# A nanobody meets a cupin domain: what does this surface ask for?

How does a small antibody domain hold on to a surface that is mostly greasy, yet lined with backbone groups that want hydrogen-bond partners and dotted with charge? A side chain that suits the oily parts may waste the polar ones, and a polar side chain that finds a partner may pay for it by sitting among carbon atoms.

The target is a cupin domain-containing protein from Actinomycetes, and the binder is a nanobody. Every structure here is modelled, and every outcome is a predicted change in binding, not one observed at the bench.

The target sequence: MYTVAQTGEDGPAAAVMHYLPGAKAPSHLHPGFELIYALSGELETDDGVYAAGSLLVMPPNSVHAPRSPKGCVGLVVWERPVQVV

The starting nanobody, our first parent sequence: QVQLVESGGGSVQAGGSLRLSCAASGSTFSIFTMGWFRQAPGKEREGVAALIIPFRSTYYANSVKGRFTVSLDNAKNTVYLQMNSLKPEDTALYYCAASLLPGTSSLKESYYQYWGQGTQVTVSA

Predicted complex (target, then binder):
């Protein structure tokens, strides 16, 4: 388990995300901003495929269910904890 | 392949304590929530405790608040459930679970993608 940074119960927080090949996150709502900077591999969402060098910004009240068929590594910043919907 | 391995279960008299451990082995991957669930014979599995790692938030079922504590040892990559003031109704098979998400509603089974095989806790009257 890897945790890059922790600031408090309500956020913000940051981590390095290691998604194994085939990973799928449940659909979730972002009460705050979420930033994902892809370092390797690919992250897939309904909006596209994000390879290394991509920055994905999820605004407040957005919903997505990201997946990574080939696996990926990214830097993630959460302004707030997410909510599974 | 990811494996979650629980340990530390056993038998204890009412009022006693046990500490369960959950270690992740296999591939390096990110776990952002660790949860503990339990299932008594003939009952549905229920969420007991959870730790939201990036936010250091903890959640507990009402039946265990004040008695159980979830914690993380980063050096050992191990999550613990400290169970104090144990009661016969705490008797169950205890499961460790892991989620790719750091979020609320963490006592629901649907939140978790990876599960251990369970460790038995038996509390005698």
């Amino acid at each position: 388990m890897y945790t890059v940074a922790q600031t408090g119960e309500d956020g913000p927080a940051a981590a390095v995300m290691h998604y194994l090949p085939g990973a799928k996150a449940p659909s979730h709502l972002h009460p705050g901003f979420e930033l994902i900077y892809a370092l390797s591999g690919e992250l897939e969402t309904d909006d596209g495929v994000y390879a290394a060098g991509s920055l994905l910004v999820m605004p407040p009240n957005s919903v997505h269910a990201p997946r990574s068929p080939k696996g990926c590594v990214g830097l993630v910043v959460w302004e707030r904890p997410v909510q599974v919907v | 392949q990811v494996q979650l391995v629980e340990s530390g279960g056993g038998s204890v008299q009412a009022g006693g304590s046990l500490r369960l451990s959950c270690a992740a082995s296999g591939s390096t991957f990110s776990i952002f929530t660790m949860g503990w669930f339990r299932q008594a014979p003939g009952k549905e599995r229920e969420g007991v405790a959870a730790l939201i790692i990036p936010f250091r938030s903890t959640y507990y079922a009402n039946s265990v608040k004040g008695r159980f504590t979830v914690s993380l040892d980063n050096a050992k990559n191990t999550v613990y459930l400290q169970m104090n003031s144990l009661k016969p109704e705490d008797t169950a098979l205890y499961y460790c679970a892991a989620s790719l998400l750091p979020g609320t509603s963490s006592l629901k089974e649907s939140y978790y993608q990876y599960w251990g095989q369970g460790t038995q806790v038996t509390v005698s009257a």

Residues are counted straight along each chain, so antibody-scheme numbers will not match. On the target, the site combines strand residues such as A13, A15, V16, M17, H18 and W78 with loop residues such as D10, G11, L20, A25 and P26, and with the tail from R80 to V85. The nanobody reaches it with all three of its binding loops, CDR1, CDR2 and CDR3. Each step below changes the parent sequence, which is replaced only when a variant is a better predicted binder.

## 1. F to D at position 29 with F to H at position 32

What if two aromatic residues of CDR1 become an acid and an imidazole? Predicted binding is much weaker, and the parent sequence stands. Before the change, the binder's F29 lies against the target's L20, while F32 sits among A15, M17 and W78. Afterwards the model finds no placement it trusts for either new residue. A likely reason is that charge and polarity suit these oily neighbours poorly, though the pair cannot tell us which substitution does the damage.

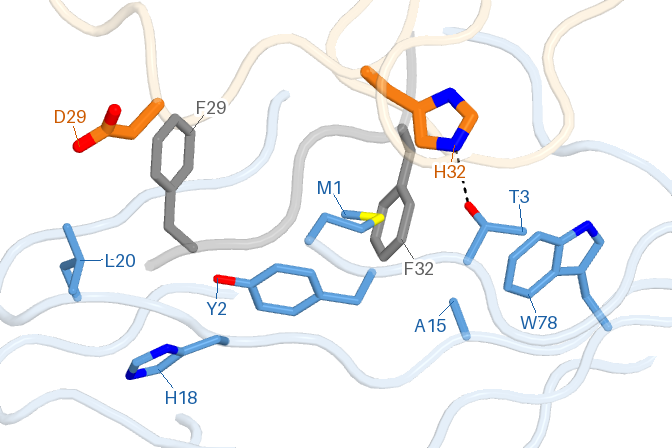
F to H at position 32 and F to D at position 29, with the old side chains gray, the new ones orange and the target's M1, Y2, T3, A15, H18, L20 and W78 blue. These views use one predicted model apiece and draw its polar contacts as dashes; some don't hold up in repeat predictions, and the text doesn't count them.

## 2. F to H at position 55 with Y to W at position 111

Can CDR2 trade its phenylalanine for histidine while CDR3 swaps one large aromatic for another? The double variant is a far poorer predicted binder, so neither change is kept. In the parent sequence, F55 lies across E9, D10, G11, A13, W78, R80 and P81, and its backbone pairs with that of E9. Y111 rests on V84. With both substitutions in place, the modelled interface is no longer reliable. Histidine is smaller and more polar than phenylalanine, which may matter on so broad a contact, but the share owed to W111 stays unknown.

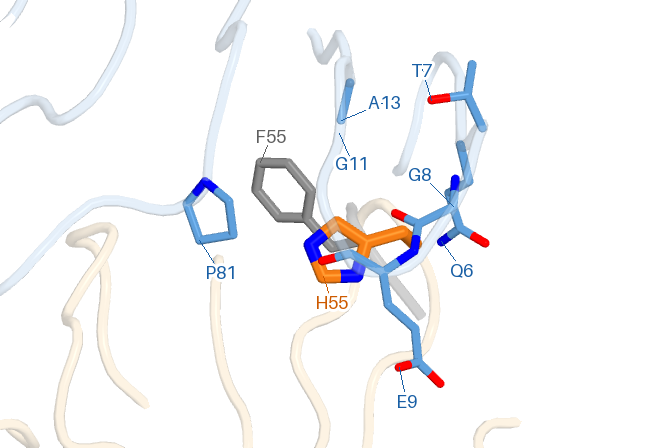
F to H at position 55, with the variant laid onto the earlier design's pose and the target's Q6, T7, G8, E9, G11, A13 and P81 drawn.

## 3. S to R at position 105

What does a long, positively charged side chain do in CDR3, at a place where serine makes no lasting contact with the target? On this parent sequence it is expected to hurt binding badly, and S105 stays. The contacts do not explain why: serine has none to lose, and the variant yields no dependable pose in which to look for a clash or a new partner. The lesson is modest. A residue that touches nothing is not automatically free to change.

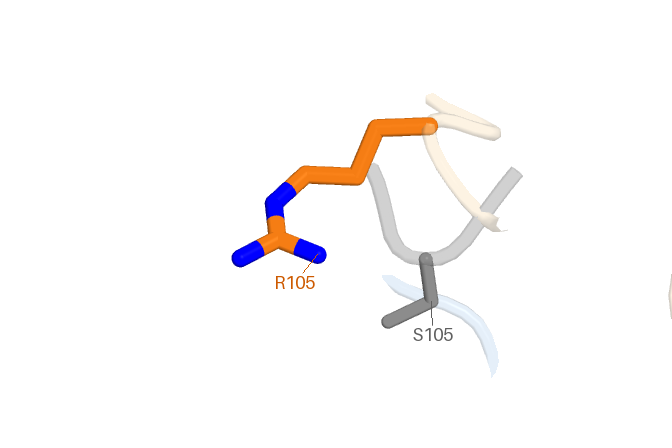
S to R at position 105, with the variant laid onto the earlier design's pose and no target residue close enough to be drawn.

## 4. R to G at position 56 with Q to D at position 113

Suppose CDR2 loses an arginine side chain altogether, and CDR3 exchanges a neutral amide for an acid. Does the nanobody still hold? Predicted affinity decreases greatly, and both original residues remain. R56 begins with a hydrogen bond to the target's Q6, and Q113 lies against P26. Glycine has no side chain with which to replace the first contact, and aspartate brings a negative charge to the second. Either could contribute to the loss; together they leave the model without a believable interface, and the blame cannot be divided.

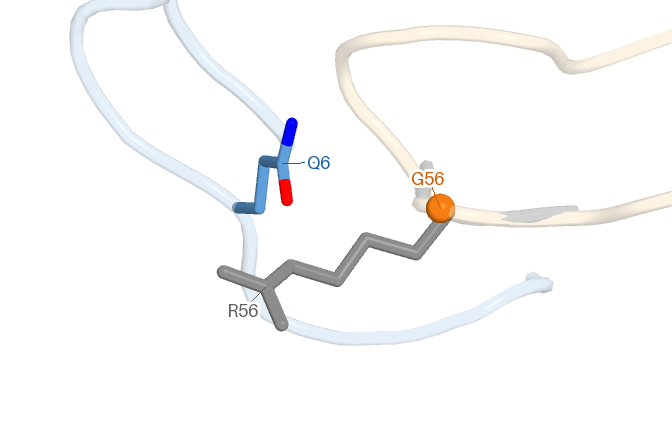
R to G at position 56, with the variant laid onto the earlier design's pose and the target's Q6 drawn.

## 5. F to Y at position 55

Is one added hydroxyl a small matter at the broad CDR2 contact? It is predicted to impair binding, plainly though not drastically, so F55 is retained. The whole pose shifts. Y55 now touches A13, and its side chain hydrogen-bonds to the backbone of A14, but the wide contact running from E9 to P81 is gone, along with the backbone pairing to E9. In CDR1, F29 leaves L20 for A23 and K24, and S30 loses its side-chain bond to the backbone of V16. One new hydrogen bond seems a poor return for so much lost surface.

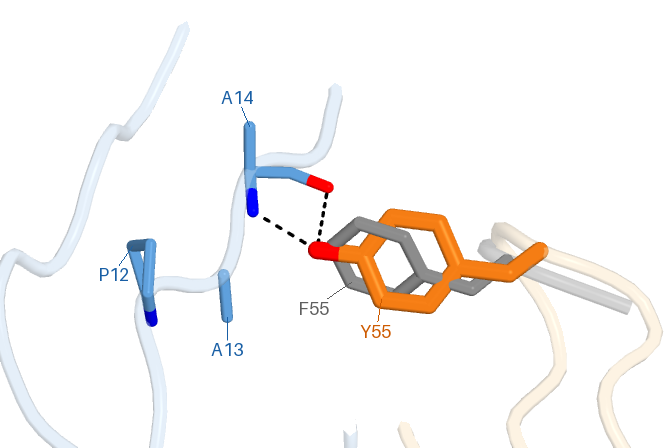
F to Y at position 55, with the old binder laid onto the new pose and the target's P12, A13 and A14 drawn.

## 6. F to Y at position 32

Now the same exchange in CDR1: does F32 accept a hydroxyl where it meets A15, M17 and W78? This substitution is expected to hurt severely, and phenylalanine stays. No trustworthy arrangement of Y32 emerges, so its new surroundings cannot be read. The old ones offer a hint: they are largely nonpolar, and a hydroxyl buried there without a good partner would probably be costly.

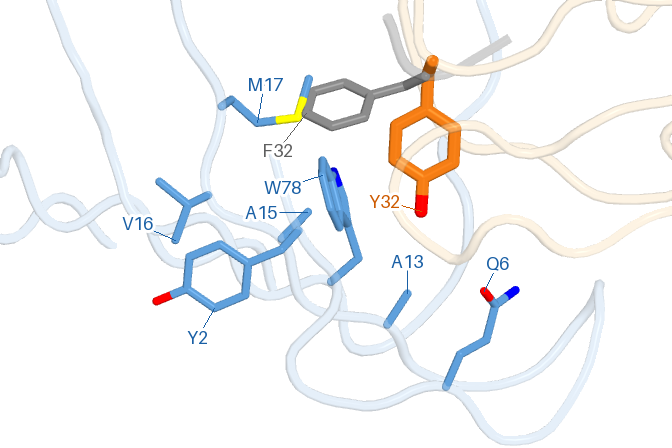
F to Y at position 32, with the target's Y2, Q6, A13, A15, V16, M17 and W78 drawn.

## 7. G to S at position 103 with S to R at position 105

Arginine returns to position 105, this time with serine in place of glycine two residues earlier. Does the company it keeps matter? Predicted binding is stronger, and both substitutions pass into the new parent sequence. G103 only grazes P81 and V82, whereas S103 settles against V82. R105 still has no lasting contact, and F55 gives up its backbone pairing with E9. The firmer contact at V82 may contribute, but it hardly accounts for everything. Since R105 alone fares so badly in step 3, the benefit appears to depend on S103 being there too.

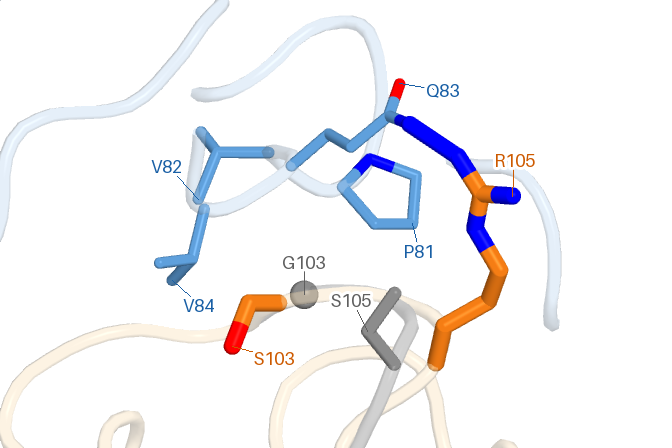
G to S at position 103 and S to R at position 105, with the target's P81, V82, Q83 and V84 drawn.

## 8. T to I at position 28 with F to S at position 29

Can CDR1 move its greasy character one residue along, with isoleucine at 28 and serine at 29? The result is a far poorer predicted binder, and the parent sequence is unchanged. In it, T28 touches H18 and hydrogen-bonds to it through its own backbone, while F29 covers L20. Neither contact can be followed into the variant, whose pose is unreliable. Serine is too small and polar to replace phenylalanine's cover over L20, which may be part of the trouble; what I28 contributes is not separable.

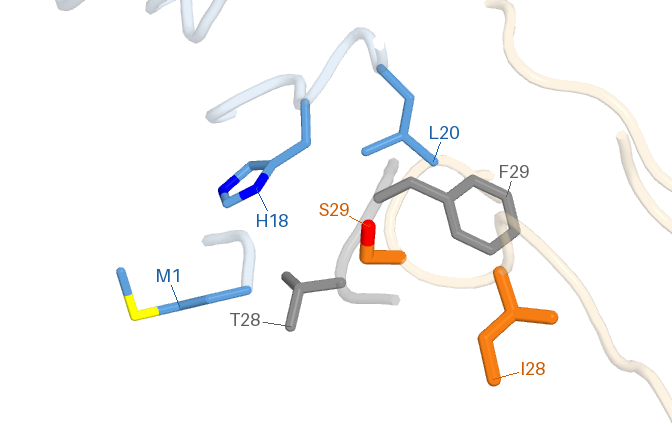
F to S at position 29 and T to I at position 28, with the target's M1, H18 and L20 drawn.

## 9. F to A at position 55

If a hydroxyl is unwelcome at position 55, what about a side chain that is nonpolar but tiny? Predicted affinity drops sharply, and F55 holds its place. In the current parent sequence it still spreads over E9, D10, G11, A13, W78, R80 and P81. Alanine keeps the nonpolar character but has no ring to cover that ground, and the modelled complex loses its definition. Size, then, probably counts here as well as greasiness.

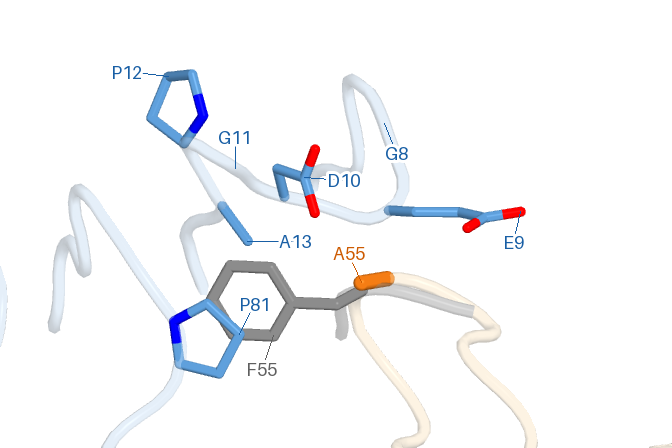
F to A at position 55, with the variant laid onto the earlier design's pose and the target's G8, E9, D10, G11, P12, A13 and P81 drawn.

## 10. L to M at position 100

Does a longer, more flexible nonpolar side chain in CDR3 find more to hold? It does, yet predicted binding is about unchanged, and L100 is kept. Where leucine touches Y19, methionine touches Y19, K24 and A25. Meanwhile CDR1 loses the T28 backbone bond to H18, the F29 contact with L20 and the S30 side-chain bond to the backbone of V16. Gains and losses may roughly cancel.

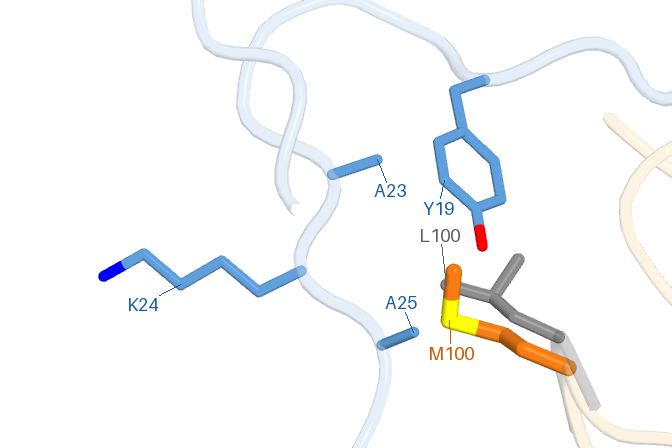
L to M at position 100, with the target's Y19, A23, K24 and A25 drawn.

## 11. F to K at position 32

Could a long side chain with a charged tip satisfy both the oil and the backbone near position 32? This one is predicted to impair binding heavily, so the ring stays. K32 does keep contact with A15 and W78, and it gains a hydrogen bond to the backbone of V16. But it leaves M17, and the contacts of T28 with H18, F29 with L20 and S30 with V16 weaken or vanish around it. A positive charge among nonpolar neighbours is the likely cost, and the new bond does not repay it.

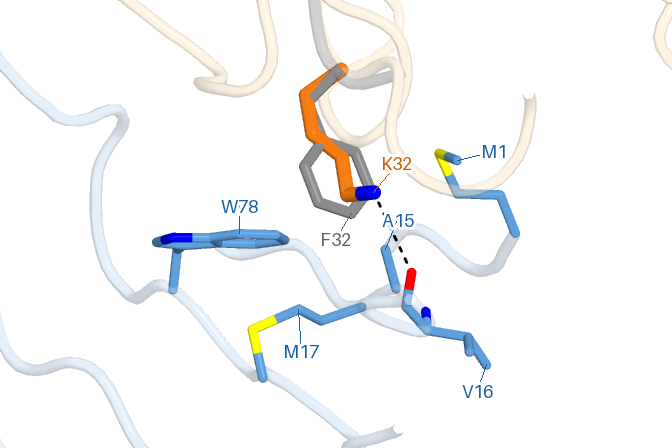
F to K at position 32, with the target's M1, A15, V16, M17 and W78 drawn.

## 12. F to S at position 29 with S to G at position 103

What happens if F29 becomes serine while position 103 goes back to glycine? Predicted binding is much weaker, and both substitutions are dropped. The parent sequence has F29 on L20 and S103 on V82; the variant has no interface clear enough to compare. Each change removes side-chain bulk from a nonpolar contact, so either might be at fault. For now the two remain entangled.

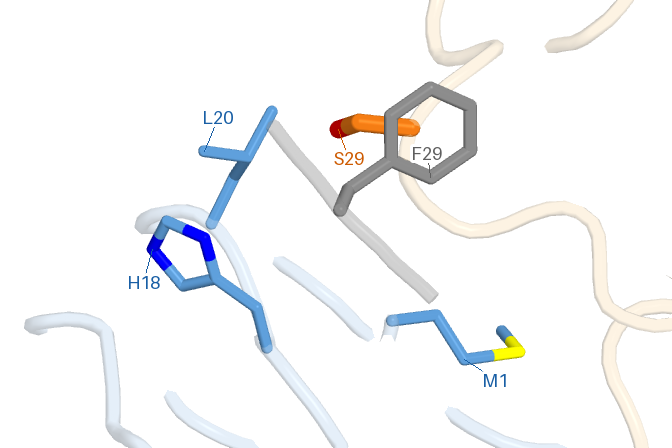
F to S at position 29, with the target's M1, H18 and L20 drawn.

## 13. I to A at position 31

Is the CDR1 isoleucine that touches the target's M1 worth its size? Shrinking it is expected to help: A31 makes a better predicted binder and joins the parent sequence. Curiously, the visible contacts only diminish. A31 has no lasting partner, and S103 loses its hold on V82. The contact picture does not explain the gain, and it is more honest to say so than to invent a reason.

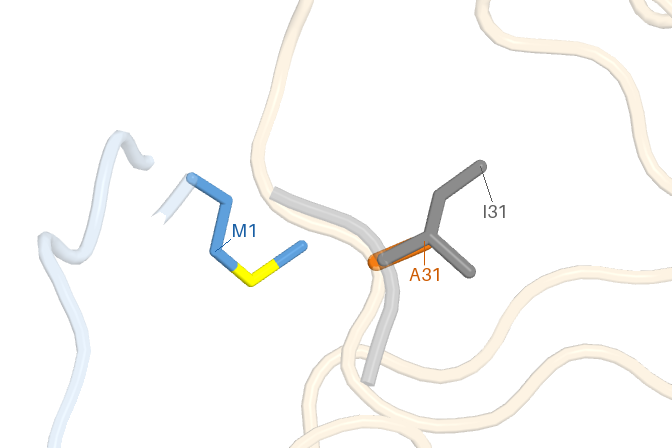
I to A at position 31, with the target's M1 drawn.

## 14. R to G at position 56

Take R56 by itself now, in a parent sequence where it no longer has a steady partner on the target. Can it become glycine? Predicted affinity again decreases greatly, and R56 stays. No direct contact is there to be lost, so the contacts leave this unexplained. Glycine does allow a backbone more freedom, and a looser CDR2 is one possible cause.

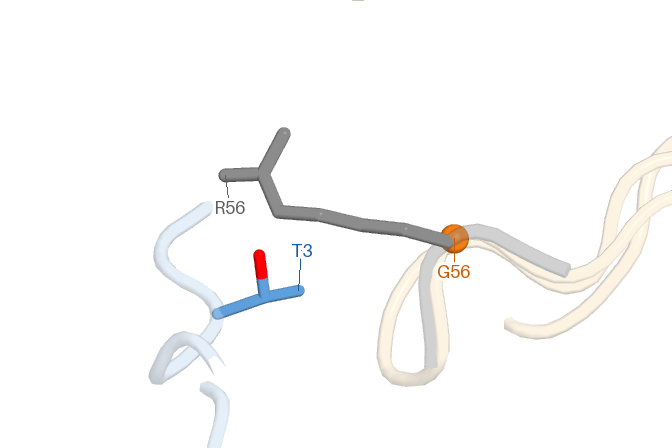
R to G at position 56, with the variant laid onto the earlier design's pose and the target's T3 drawn.

## 15. S to T at position 30

Will CDR1 tolerate one extra methyl group where S30 bonds to the strand? Threonine makes no real difference to predicted binding, and serine remains. T30 repeats what S30 does: side-chain hydrogen bonds to the backbones of V16 and H18, a backbone pairing with H18, and contact with M17 and H18. S103 also regains V82. Both residues carry a hydroxyl, which fits their equal standing.

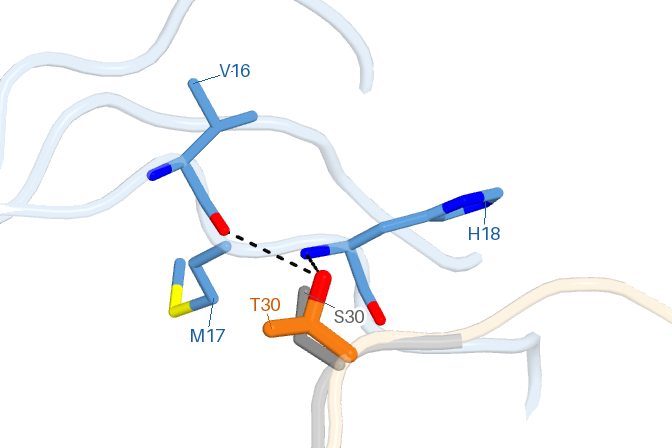
S to T at position 30, with the target's V16, M17 and H18 drawn.

## 16. S to G at position 103

With F29 left alone, what does returning position 103 to glycine do? It makes a far poorer predicted binder, so S103 is kept. This is striking, because S103 touches V82 and V84 only lightly in this parent sequence. The variant's pose is too uncertain to show what fails. Losing the small polar side chain, with the extra looseness glycine allows, may be enough. It also means that step 12 could have failed through this change alone.

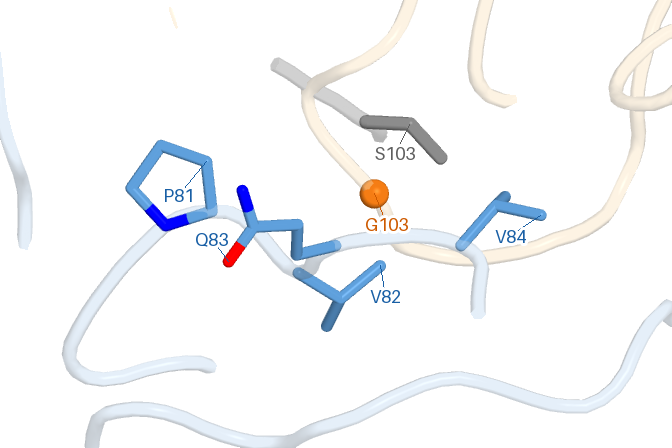
S to G at position 103, with the variant laid onto the earlier design's pose and the target's P81, V82, Q83 and V84 drawn.

## 17. L to H at position 101

L101 of CDR3 nestles among A25, P26, H28 and V82. Might histidine do as well there? Predicted binding is much weaker, and leucine stays. The model offers no secure position for H101. Its polar ring is probably a poor match for a mostly nonpolar setting that leucine fills well.

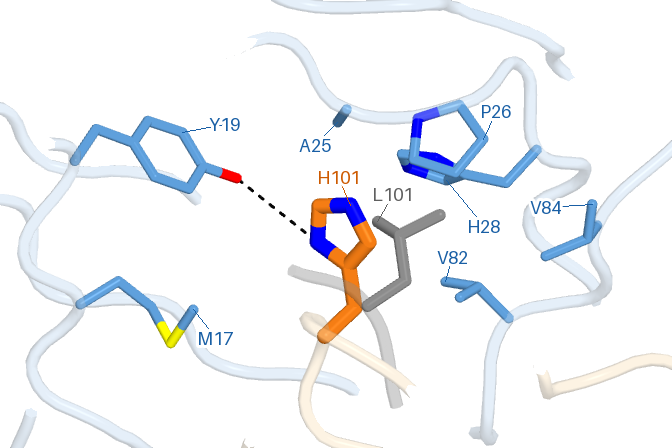
L to H at position 101, with the target's M17, Y19, A25, P26, H28, V82 and V84 drawn.

## 18. Y to L at position 111

Last, does the CDR3 residue facing V84 need its aromatic ring? Leucine is predicted to improve binding, and L111 enters the parent sequence. It keeps the contact with V84. Nearby, S103 gains side-chain hydrogen bonds to the backbones of V82 and V84 and rests on V82 again, while L100 loses a backbone bond to Y19 and T104 leaves P81. A compact nonpolar side chain seems to suit valine, and the new bonds of S103 may add to the benefit.

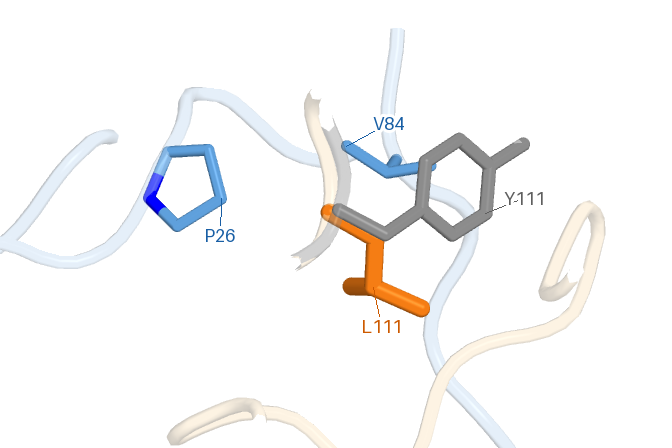
Y to L at position 111, with the target's P26 and V84 drawn.

## The design that remains

The best design is this last one, carrying A31, S103, R105 and L111. Its predicted binding is much stronger than that of the starting nanobody. R105 now has partners too: it touches Q83, and its side chain hydrogen-bonds to the backbone of V84.

The final sequence: QVQLVESGGGSVQAGGSLRLSCAASGSTFSAFTMGWFRQAPGKEREGVAALIIPFRSTYYANSVKGRFTVSLDNAKNTVYLQMNSLKPEDTALYYCAASLLPSTRSLKESLYQYWGQGTQVTVSA

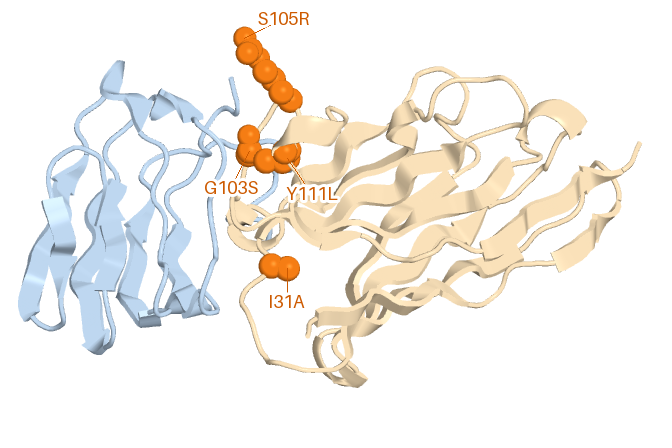
The whole final complex, with the target pale blue, the binder pale orange and the side chains that differ from the start shown as orange spheres.

## What does this target want from a binder?

The predictions favor phenylalanine at two places above all. At position 32, facing A15, M17 and W78, tyrosine and lysine each hurt alone, and histidine fails in a pair. At position 55, spread from D10 to P81, tyrosine and alanine each hurt alone, and histidine again fails in a pair. Both sites appear to want a large, nonpolar ring.

CDR3 should bring leucine to position 101, among A25, P26, H28 and V82, and avoid histidine there. Leucine at 111 is favored over tyrosine against V84; tryptophan is tested only beside a change at 55, so its own effect is open. Position 100 accepts leucine or methionine near Y19.

Polar groups pay where they meet the target's backbone. Serine or threonine at 30 serves V16 and H18 equally well. Serine at 103 is favored over glycine once arginine occupies 105, and that arginine is best not introduced without it. Serine at 103 without R105 is never tried.

Position 31 favors small alanine over isoleucine, and position 56 should keep arginine rather than glycine, though contacts explain neither. Keeping F29 over L20 is prudent but unproven, since its replacements always come with another change; the same doubt covers T28 and Q113. The broad advice is to cover the oily patches with nonpolar side chains of the right size, save small hydroxyls for exposed backbone, and be wary of putting charge or glycine where the loops already fit.